Side-chain swaps in a minibinder for a TetR-type protein

The starting design is a helical minibinder of 78 residues, and it has no well-defined resting place on its target, an HTH tetR-type domain-containing protein. All structures and binding effects described here are computed predictions, not laboratory measurements.

Target sequence: MSSPRKRRHPEETKALILDAAEELLIAAGPRAIEVRAVADRVGITDAGVNHHFGSREGLLDALLRHSSDRVRAAVEDATQDWLRAGAQIPQLVDRIAAVYAAGYGELAMALHGAGWRDHSGGILEPVVDALHAARRKAGGRRPAREDTRLAVAALHQALATEPVYGADFRRTAGIKEPDASHRRQLRWWTQTLSTVLDLEPPATGA

Starting design: MASSLELYYRLLFRAPRLIHRREAAGEGGGPMEEEVRYLVRELAEKVSSSPDYPEYLRILETPEMRRGLEREVRRNSR

Predicted complex (target, then binder):
């Protein structure tokens, strides 16, 4: 726990405050983001928090921007690695699933519950571009770009919510093994996306 | 079981918080250091013979975490 004191580097104090607020957002939702609650977690005064963010509203605005940037950066990192690795569907599913399984899924759901909506544009447009280009190259017919967009959107929704909701939704369909069903669901997505987009999955290596 | 990819993103998700807390508190201890050490050990186990090891080494932001990963990878090698 940090000492309750004024720091010489305001950016370090802002970072501590935002880290504490993010933890509270995930644990207890946006209504729990109160100046006092965040100040207590950091070990500083309410006045210290308000010095940096002005008000509860200012703190919440800064938190949502900070945390959404973190989710976006992780997804963008995974997408760029995927492009460099050859843009194969199994790697897309595995990489995006890994991001959201690591904690970003809970954060993304908490941000959505707090009212954050991504207005910055299509974070997965590079995925759409790469998959659609592959469809054009593979097929003799002219594929509809909107089908590529819908497939990517559906996959993203499934992977982003998987850590929070996936096992429960599978249970309502009669699937009761949480760990094994998660891996089967990812394989199913790999297979389904390949089929819907008319792309051959790569040969199994093992 | 967590892949090296998932462990990498766990470090990205957790490392800024852990770094900020260590800097603010000075000499840290307790559960936070144990969590970082655990994640670094798990990652080292997965990546010690992987071609991705140099990249994981470059992205760790603190010298302590980088030295920790190097130490654990060497331990896993011999």
């Amino acid at each position: 726990m940090s000492s309750p004191r004024k720091r010489r580097h305001p950016e370090e104090t802002k970072a501590l405050i935002l880290d504490a607020a993010e933890e509270l957002l995930i644990a207890a939702g946006p209504r729990a983001i109160e100046v006092r609650a965040v100040a207590d977690r950091v070990g500083i005064t309410d006045a210290g928090v308000n010095h940096h963010f002005g008000s509860r509203e200012g703190l919440l605005d800064a938190l949502l921007r900070h945390s959404s940037d973190r989710v976006r950066a992780a997804v963008e990192d995974a997408t760029q690695d995927w492009l460099r690795a050859g843009a194969q569907i199994p790697q897309l599913v595995d990489r995006i699933a890994a991001v959201y399984a690591a904690g970003y899924g809970e954060l993304a759901m908490a941000l959505h519950g707090a009212g954050w909506r991504d207005h910055s544009g299509g974070i997965l447009e590079p995925v759409v571009d790469a998959l659609h280009a592959a469809r054009r190259k593979a097929g003799g017919r002219r594929p509809a770009r909107e089908d590529t967009r819908l497939a990517v959107a559906a996959l993203h929704q499934a992977l982003a919510t998987e850590p929070v909701y996936g096992a429960d939704f599978r249970r309502t369909a009669g699937i009761k093994e949480p760990d094994a069903s998660h891996r089967r669901q990812l394989r199913w997505w790999t297979q389904t996306l390949s089929t819907v987009l008319d792309l051959e999955p790569p040969a199994t290596g093992a | 079981m967590a892949s090296s990819l998932e462990l990498y993103y766990r470090l990205l998700f957790r490392a800024p918080r852990l770094i900020h807390r260590r800097e603010a508190a000075g000499e840290g201890g307790g559960p936070m250091e144990e969590e970082v050490r655990y994640l670094v050990r798990e990652l080292a186990e997965k990546v010690s013979s992987s071609p991705d090891y140099p990249e994981y080494l470059r992205i760790l932001e603190t010298p302590e975490m980088r030295r920790g990963l190097e130490r654990e990878v060497r331990r896993n090698s011999r």

Each trial alters the running best, initially the starting design, and is compared with it.

Is binding preserved, improved or reduced after swapping phenylalanine 13 to valine in the binder's first helix?

Prediction: Reduced. Neither the Phe13 design nor the Val13 design can be placed reliably on the target, so contacts cannot explain the difference. Valine is smaller and less comfortable in a helix, and either property might matter. The starting design remains the running best.

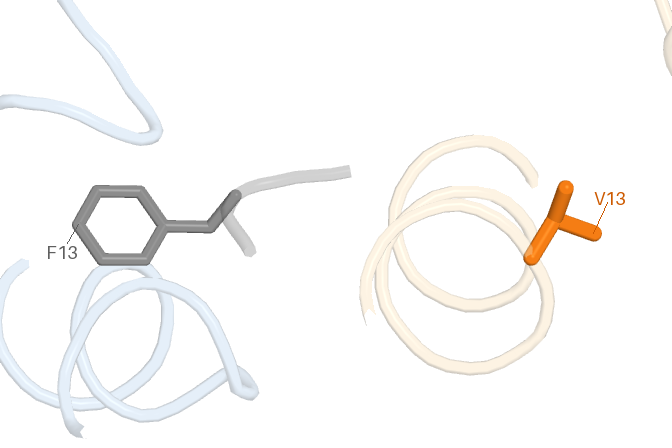
Phenylalanine 13 to valine, with the old binder laid onto the new pose, the old side chain gray and the new one orange; target residues, blue in close-ups, are too distant here to be drawn. Here and below, any dashes link polar atoms that lie close in one sampled model; only those that persist from model to model count as bonds in the text.

Does swapping arginine 17 to tryptophan, one turn along the same binder helix, do anything to binding at all?

Prediction: Yes, it strengthens it. The binder now takes a definite position, with Trp17 hydrogen bonding to the target's Glu22 and resting against target Glu22, Glu23 and Ile26. A broad ring with a hydrogen bond donor plausibly suits this patch of acidic and nonpolar side chains, giving a foothold to a design that lacks one. The Trp17 design becomes the running best.

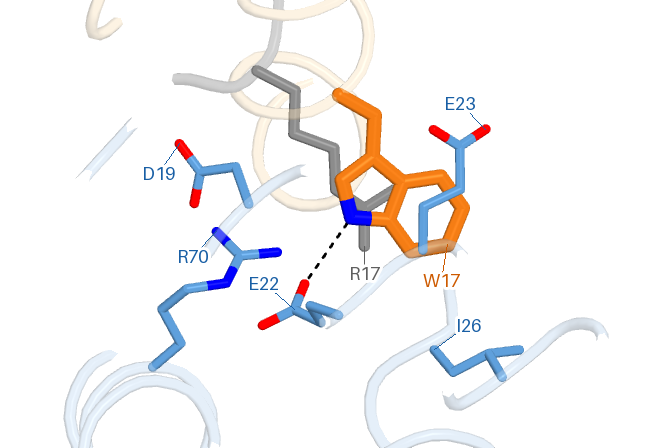
Arginine 17 to tryptophan, with target Asp19, Glu22, Glu23, Ile26 and Arg70.

How does predicted affinity change on swapping the binder's phenylalanine 13 to isoleucine?

Prediction: It falls sharply. In the running best, Phe13 lies against target Gly103, Tyr104 and Leu107, and its backbone hydrogen bonds to target Arg70. With Ile13 the binder's placement becomes uncertain. Isoleucine and valine are both nonpolar and branched next to the backbone, so their results suggest that this site needs the reach or flat face of a ring. Phe13 stays.

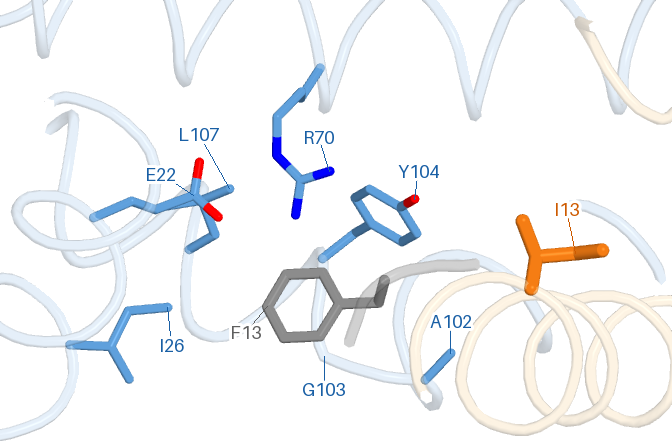
Phenylalanine 13 to isoleucine, laid onto the earlier design's pose, with target residues including Arg70, Gly103, Tyr104 and Leu107.

Is the effect on affinity positive, negative or null for glutamate 6 to aspartate, early in the binder's first helix?

Prediction: Negative, by a large margin. Glu6 only grazes target Ala98, Ala101 and Ala102, yet the Asp6 variant has no dependable binding position. Such light contacts do not explain the loss. Aspartate keeps the charge but is shorter and a poorer helix former, so it may unsettle the helix. The swap is dropped.

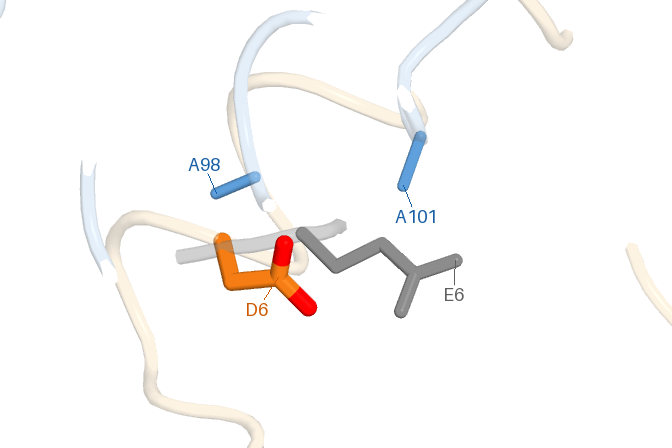
Glutamate 6 to aspartate, with target Ala98 and Ala101.

Is binding preserved, improved or reduced when the binder's first helix takes two swaps together, phenylalanine 13 to tryptophan and glutamate 23 to leucine?

Prediction: Greatly improved. Trp13 keeps the contacts with target Gly103, Tyr104 and Leu107 and also leans on target Ile26 and Arg70, though the backbone hydrogen bond to Arg70 goes. The binder's Glu23 forms a salt bridge with target Arg8 and touches target Leu16, whereas Leu23 makes no consistent contact.

The whole binder also shifts. Its Tyr9 gives up a hydrogen bond to target Asp77 and instead lies against target Arg95 and hydrogen bonds to it. Binder Trp17 leaves target Ile26, binder Arg21 loses a salt bridge with target Glu23, and binder Arg67 comes near the similarly charged target Arg84. The wider coverage of Trp13 is an appealing explanation, but neither swap is tested alone, so the credit belongs to the pair. Both are carried into the running best.

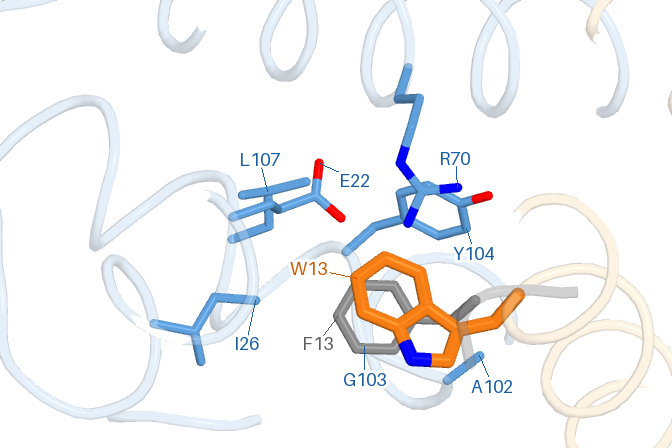
Phenylalanine 13 to tryptophan, with target residues including Ile26, Arg70, Gly103, Tyr104 and Leu107.

Does swapping leucine 5 to isoleucine, near the start of the binder's first helix, do anything to binding?

Prediction: Not really, it is about neutral. Leu5 sits against target Asp94 and Arg95, while Ile5 sits against target Arg95 and Ala98. A nonpolar side chain of the same size seems to trade one contact for a comparable one. The running best keeps Leu5.

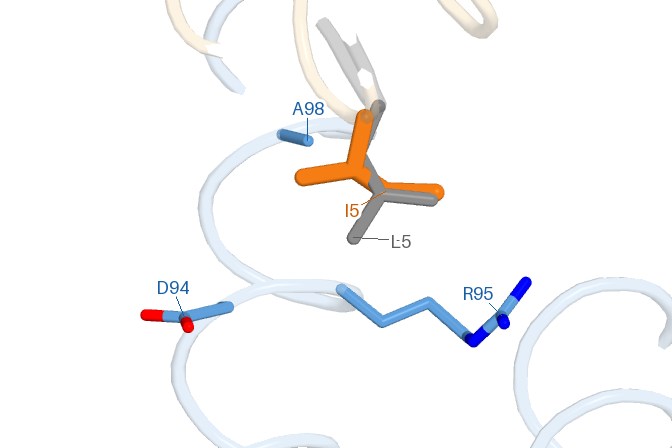
Leucine 5 to isoleucine, with target Asp94, Arg95 and Ala98.

What happens to predicted affinity on swapping alanine 24 to valine, toward the other end of that binder helix?

Prediction: It falls steeply. Ala24 rests its methyl group on target Leu16, and with Val24 the binder no longer settles into a clear position. The helices may approach too closely here for a branched side chain, and valine also favors a helix less than alanine does. Ala24 stays.

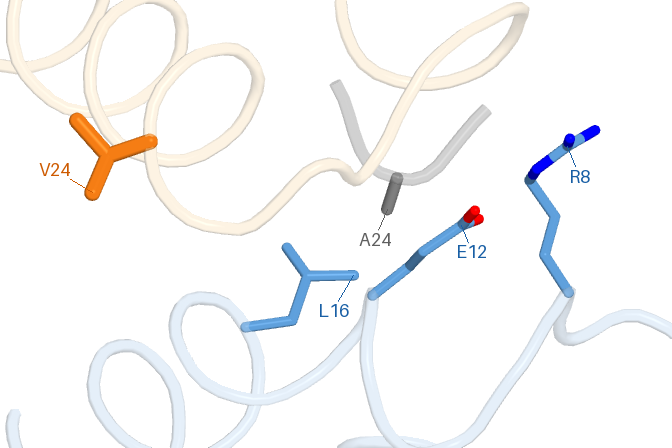
Alanine 24 to valine, laid onto the earlier design's pose, with target Arg8, Glu12 and Leu16.

Is the effect of arginine 21 to leucine, in the binder's first helix, positive, negative or null for affinity?

Prediction: Strongly negative. Arg21 merely brushes target Leu16, but the Leu21 variant cannot be placed with any certainty. That faint contact does not account for the result. One possibility is that the positive charge helps at a distance, since the nearby target helix is rich in acidic residues. The running best is unchanged.

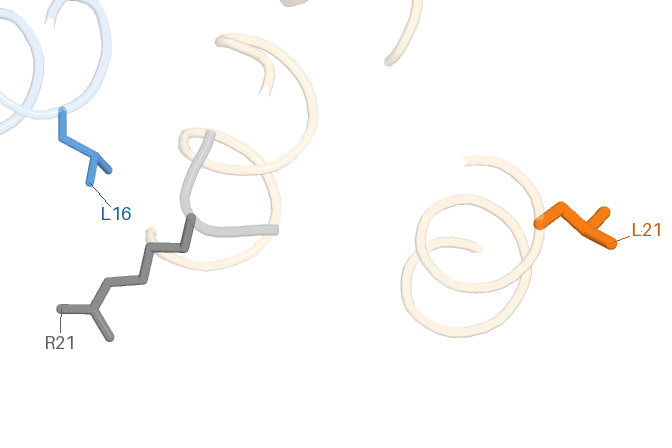
Arginine 21 to leucine, laid onto the earlier design's pose, with target Leu16.

Is binding preserved, improved or reduced after swapping proline 16 to glutamate, midway along the binder's first helix?

Prediction: Much reduced. Pro16 makes only glancing contact with target Asp19 and Arg70. Glu16 lies against Arg70 and forms a salt bridge with it, but also brings its negative charge close to Asp19. Farther away, binder Tyr9 loses both its hydrogen bond and its packing with target Arg95. Removing proline may reshape the helix, and that change, together with the repulsion, could outweigh the new salt bridge. Pro16 stays.

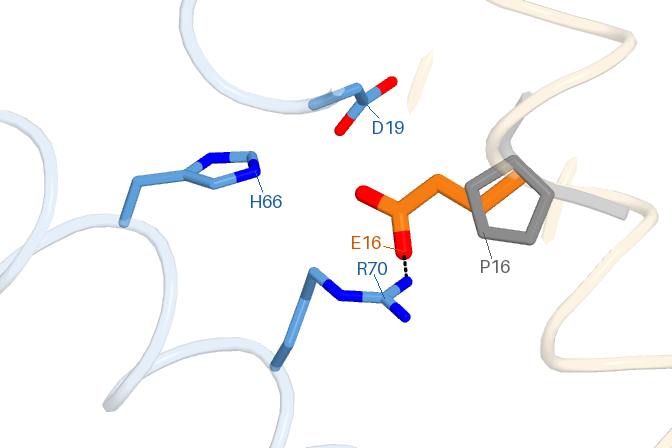
Proline 16 to glutamate, with target Asp19, His66 and Arg70.

Does swapping arginine 75 to tyrosine, in the binder's fourth helix, affect binding at all?

Prediction: Yes, it weakens it greatly. Arg75 lies against target Ala73 and forms a salt bridge with target Asp77, while the Tyr75 variant finds no reliable fit. Tyrosine has no positive charge to offer the aspartate, which suggests that this pairing helps hold the fourth helix on the target. The swap is not kept.

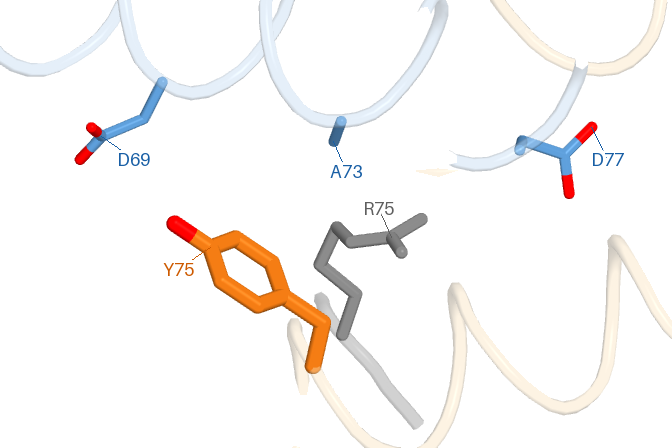
Arginine 75 to tyrosine, with target Asp69, Ala73 and Asp77.

How does predicted affinity respond to swapping the binder's glutamate 6 to tyrosine?

Prediction: It holds roughly steady. Glu6 now rests on target Ala101. Tyr6 covers target Ala101 and Ala102, and binder Arg10 gains a hydrogen bond to the backbone of Ala102, but these additions bring no clear benefit. Since tyrosine is tolerated here and aspartate, in an earlier design, is not, reach or helix stability probably matters more than negative charge. The running best keeps Glu6.

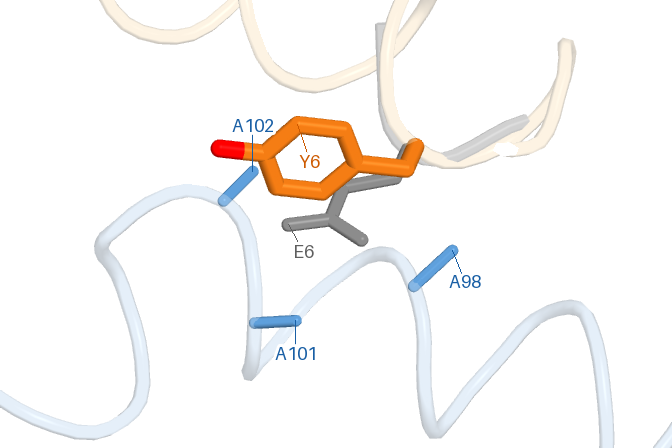
Glutamate 6 to tyrosine, with target Ala98, Ala101 and Ala102.

Is the effect on affinity positive, negative or null for tryptophan 17 to arginine, which restores the binder's original residue?

Prediction: Positive. In the shifted binder, Trp17 lies only against target Asp19. Arg17 runs alongside target Asp19 and Glu23 and forms salt bridges with target Glu22 and Glu23, which apparently outweigh its closeness to the positive target Arg70. Tryptophan is favored here before the paired swaps at binder positions 13 and 23, and arginine after them, so the preference seems to depend on how the binder sits. Arg17 joins Trp13 and Leu23 in the running best.

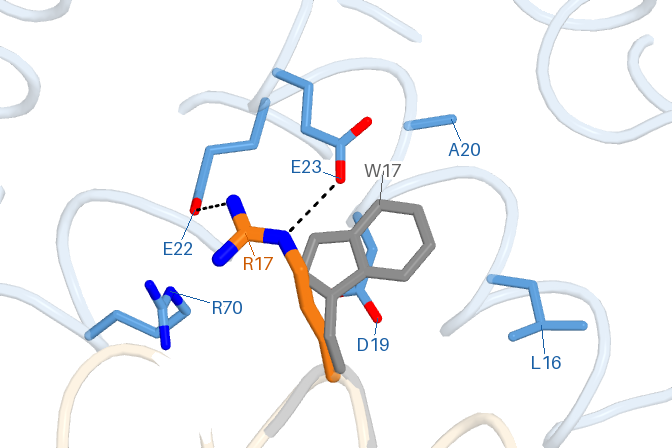
Tryptophan 17 to arginine, with target residues including Asp19, Glu22, Glu23 and Arg70.

With Arg17 in place, is binding preserved, improved or reduced by swapping the binder's alanine 24 to valine?

Prediction: Greatly reduced. Ala24 still meets target Leu16, and Val24 again leaves the binder without a well-defined position. The same result with either residue at binder position 17 supports a local cause, such as crowding or a less stable helix. Ala24 is retained.

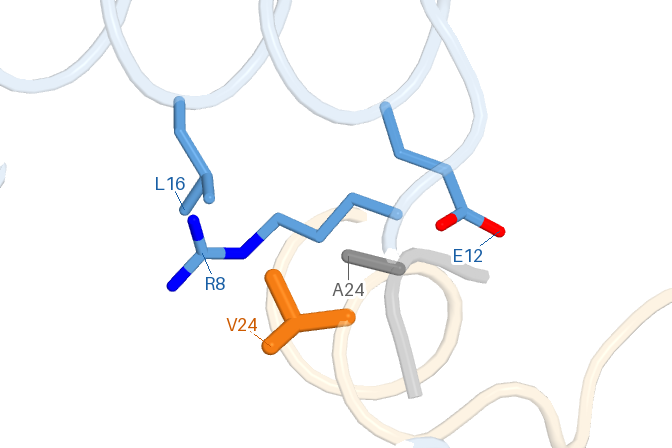
Alanine 24 to valine, with target Arg8, Glu12 and Leu16.

Does swapping the binder's proline 16 to valine do anything to binding?

Prediction: Yes, it weakens it severely. Pro16 just skims target Arg70, yet with Val16 no trustworthy arrangement of the complex emerges. Valine is uncharged, so repulsion cannot explain why both it and glutamate fare badly here. A likelier shared cause is the loss of a helix shape that proline imposes. The running best keeps Pro16.

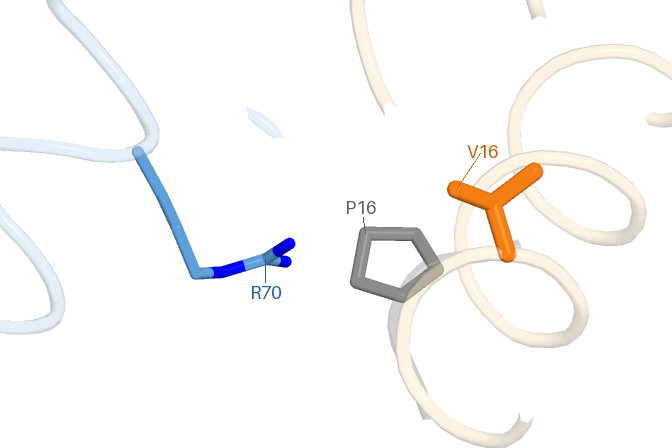
Proline 16 to valine, laid onto the earlier design's pose, with target Arg70.

What change in predicted affinity follows swapping the binder's arginine 21 to tryptophan?

Prediction: It falls a long way. Arg21 has only slight contact with target Leu16 and Glu23, and the Trp21 variant has no clear seat on the target. Direct contacts again say little. Leucine and tryptophan differ in shape but both remove the positive charge, which fits a role for attraction to the acidic target helix. Arg21 stays.

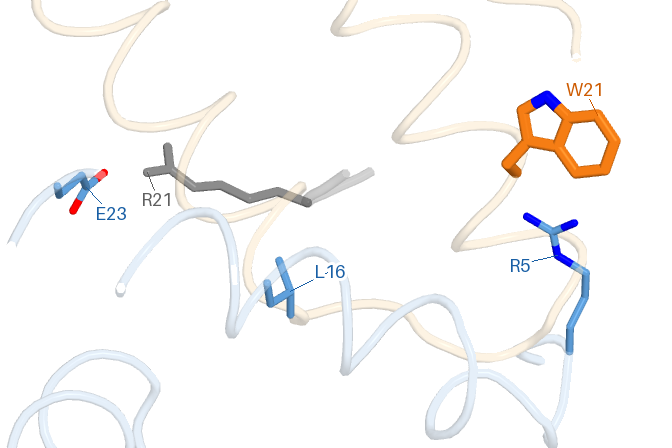
Arginine 21 to tryptophan, laid onto the earlier design's pose, with target Arg5, Leu16 and Glu23.

The best design overall carries phenylalanine 13 to tryptophan and glutamate 23 to leucine, with position 17 back at arginine. It is predicted to bind far better than the starting design, and its interface is modelled with confidence.

Final design: MASSLELYYRLLWRAPRLIHRRLAAGEGGGPMEEEVRYLVRELAEKVSSSPDYPEYLRILETPEMRRGLEREVRRNSR

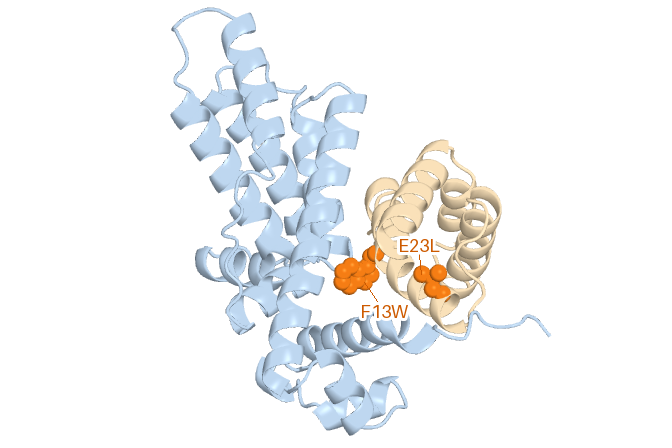
The whole final complex, with the target pale blue, the binder pale orange and the side chains that differ from the start, Trp13 and Leu23, as orange spheres.

For this target, the predictions favor a binder that lays its first helix across the surface, with a large aromatic residue at position 13. Trp13 covers target Ile26, Ala102, Gly103, Tyr104 and Leu107. Its benefit is seen only together with binder Leu23, which ends up against target Glu12. Binder Tyr9 nestles among target Ala78, Arg95, Ala98 and Val99 and hydrogen bonds to Arg95, with binder Leu5, Glu6 and Arg10 adding contacts nearby. There is some freedom at this end, where isoleucine at position 5 or tyrosine at position 6 makes little difference.

Opposite the target's acidic patches, the predictions favor positive and polar side chains. Binder Arg17 pairs with target Glu22 and Glu23, and binder His20 hydrogen bonds to target Asp19. From the binder's fourth helix, Arg71 and Arg75 pair with target Asp81 and Asp77 respectively. Like charges remain close there, with binder Arg67 and Arg71 near target Arg84 and binder Glu72 near target Asp77, and their cost is untested.

The predictions also favor keeping the binder's Pro16, Arg21 and small Ala24, modest as their contacts look. They argue against valine or isoleucine in place of the ring at position 13, aspartate at 6, glutamate or valine at 16, valine at 24, and trading the arginine at 21 or 75 for a bulky uncharged side chain.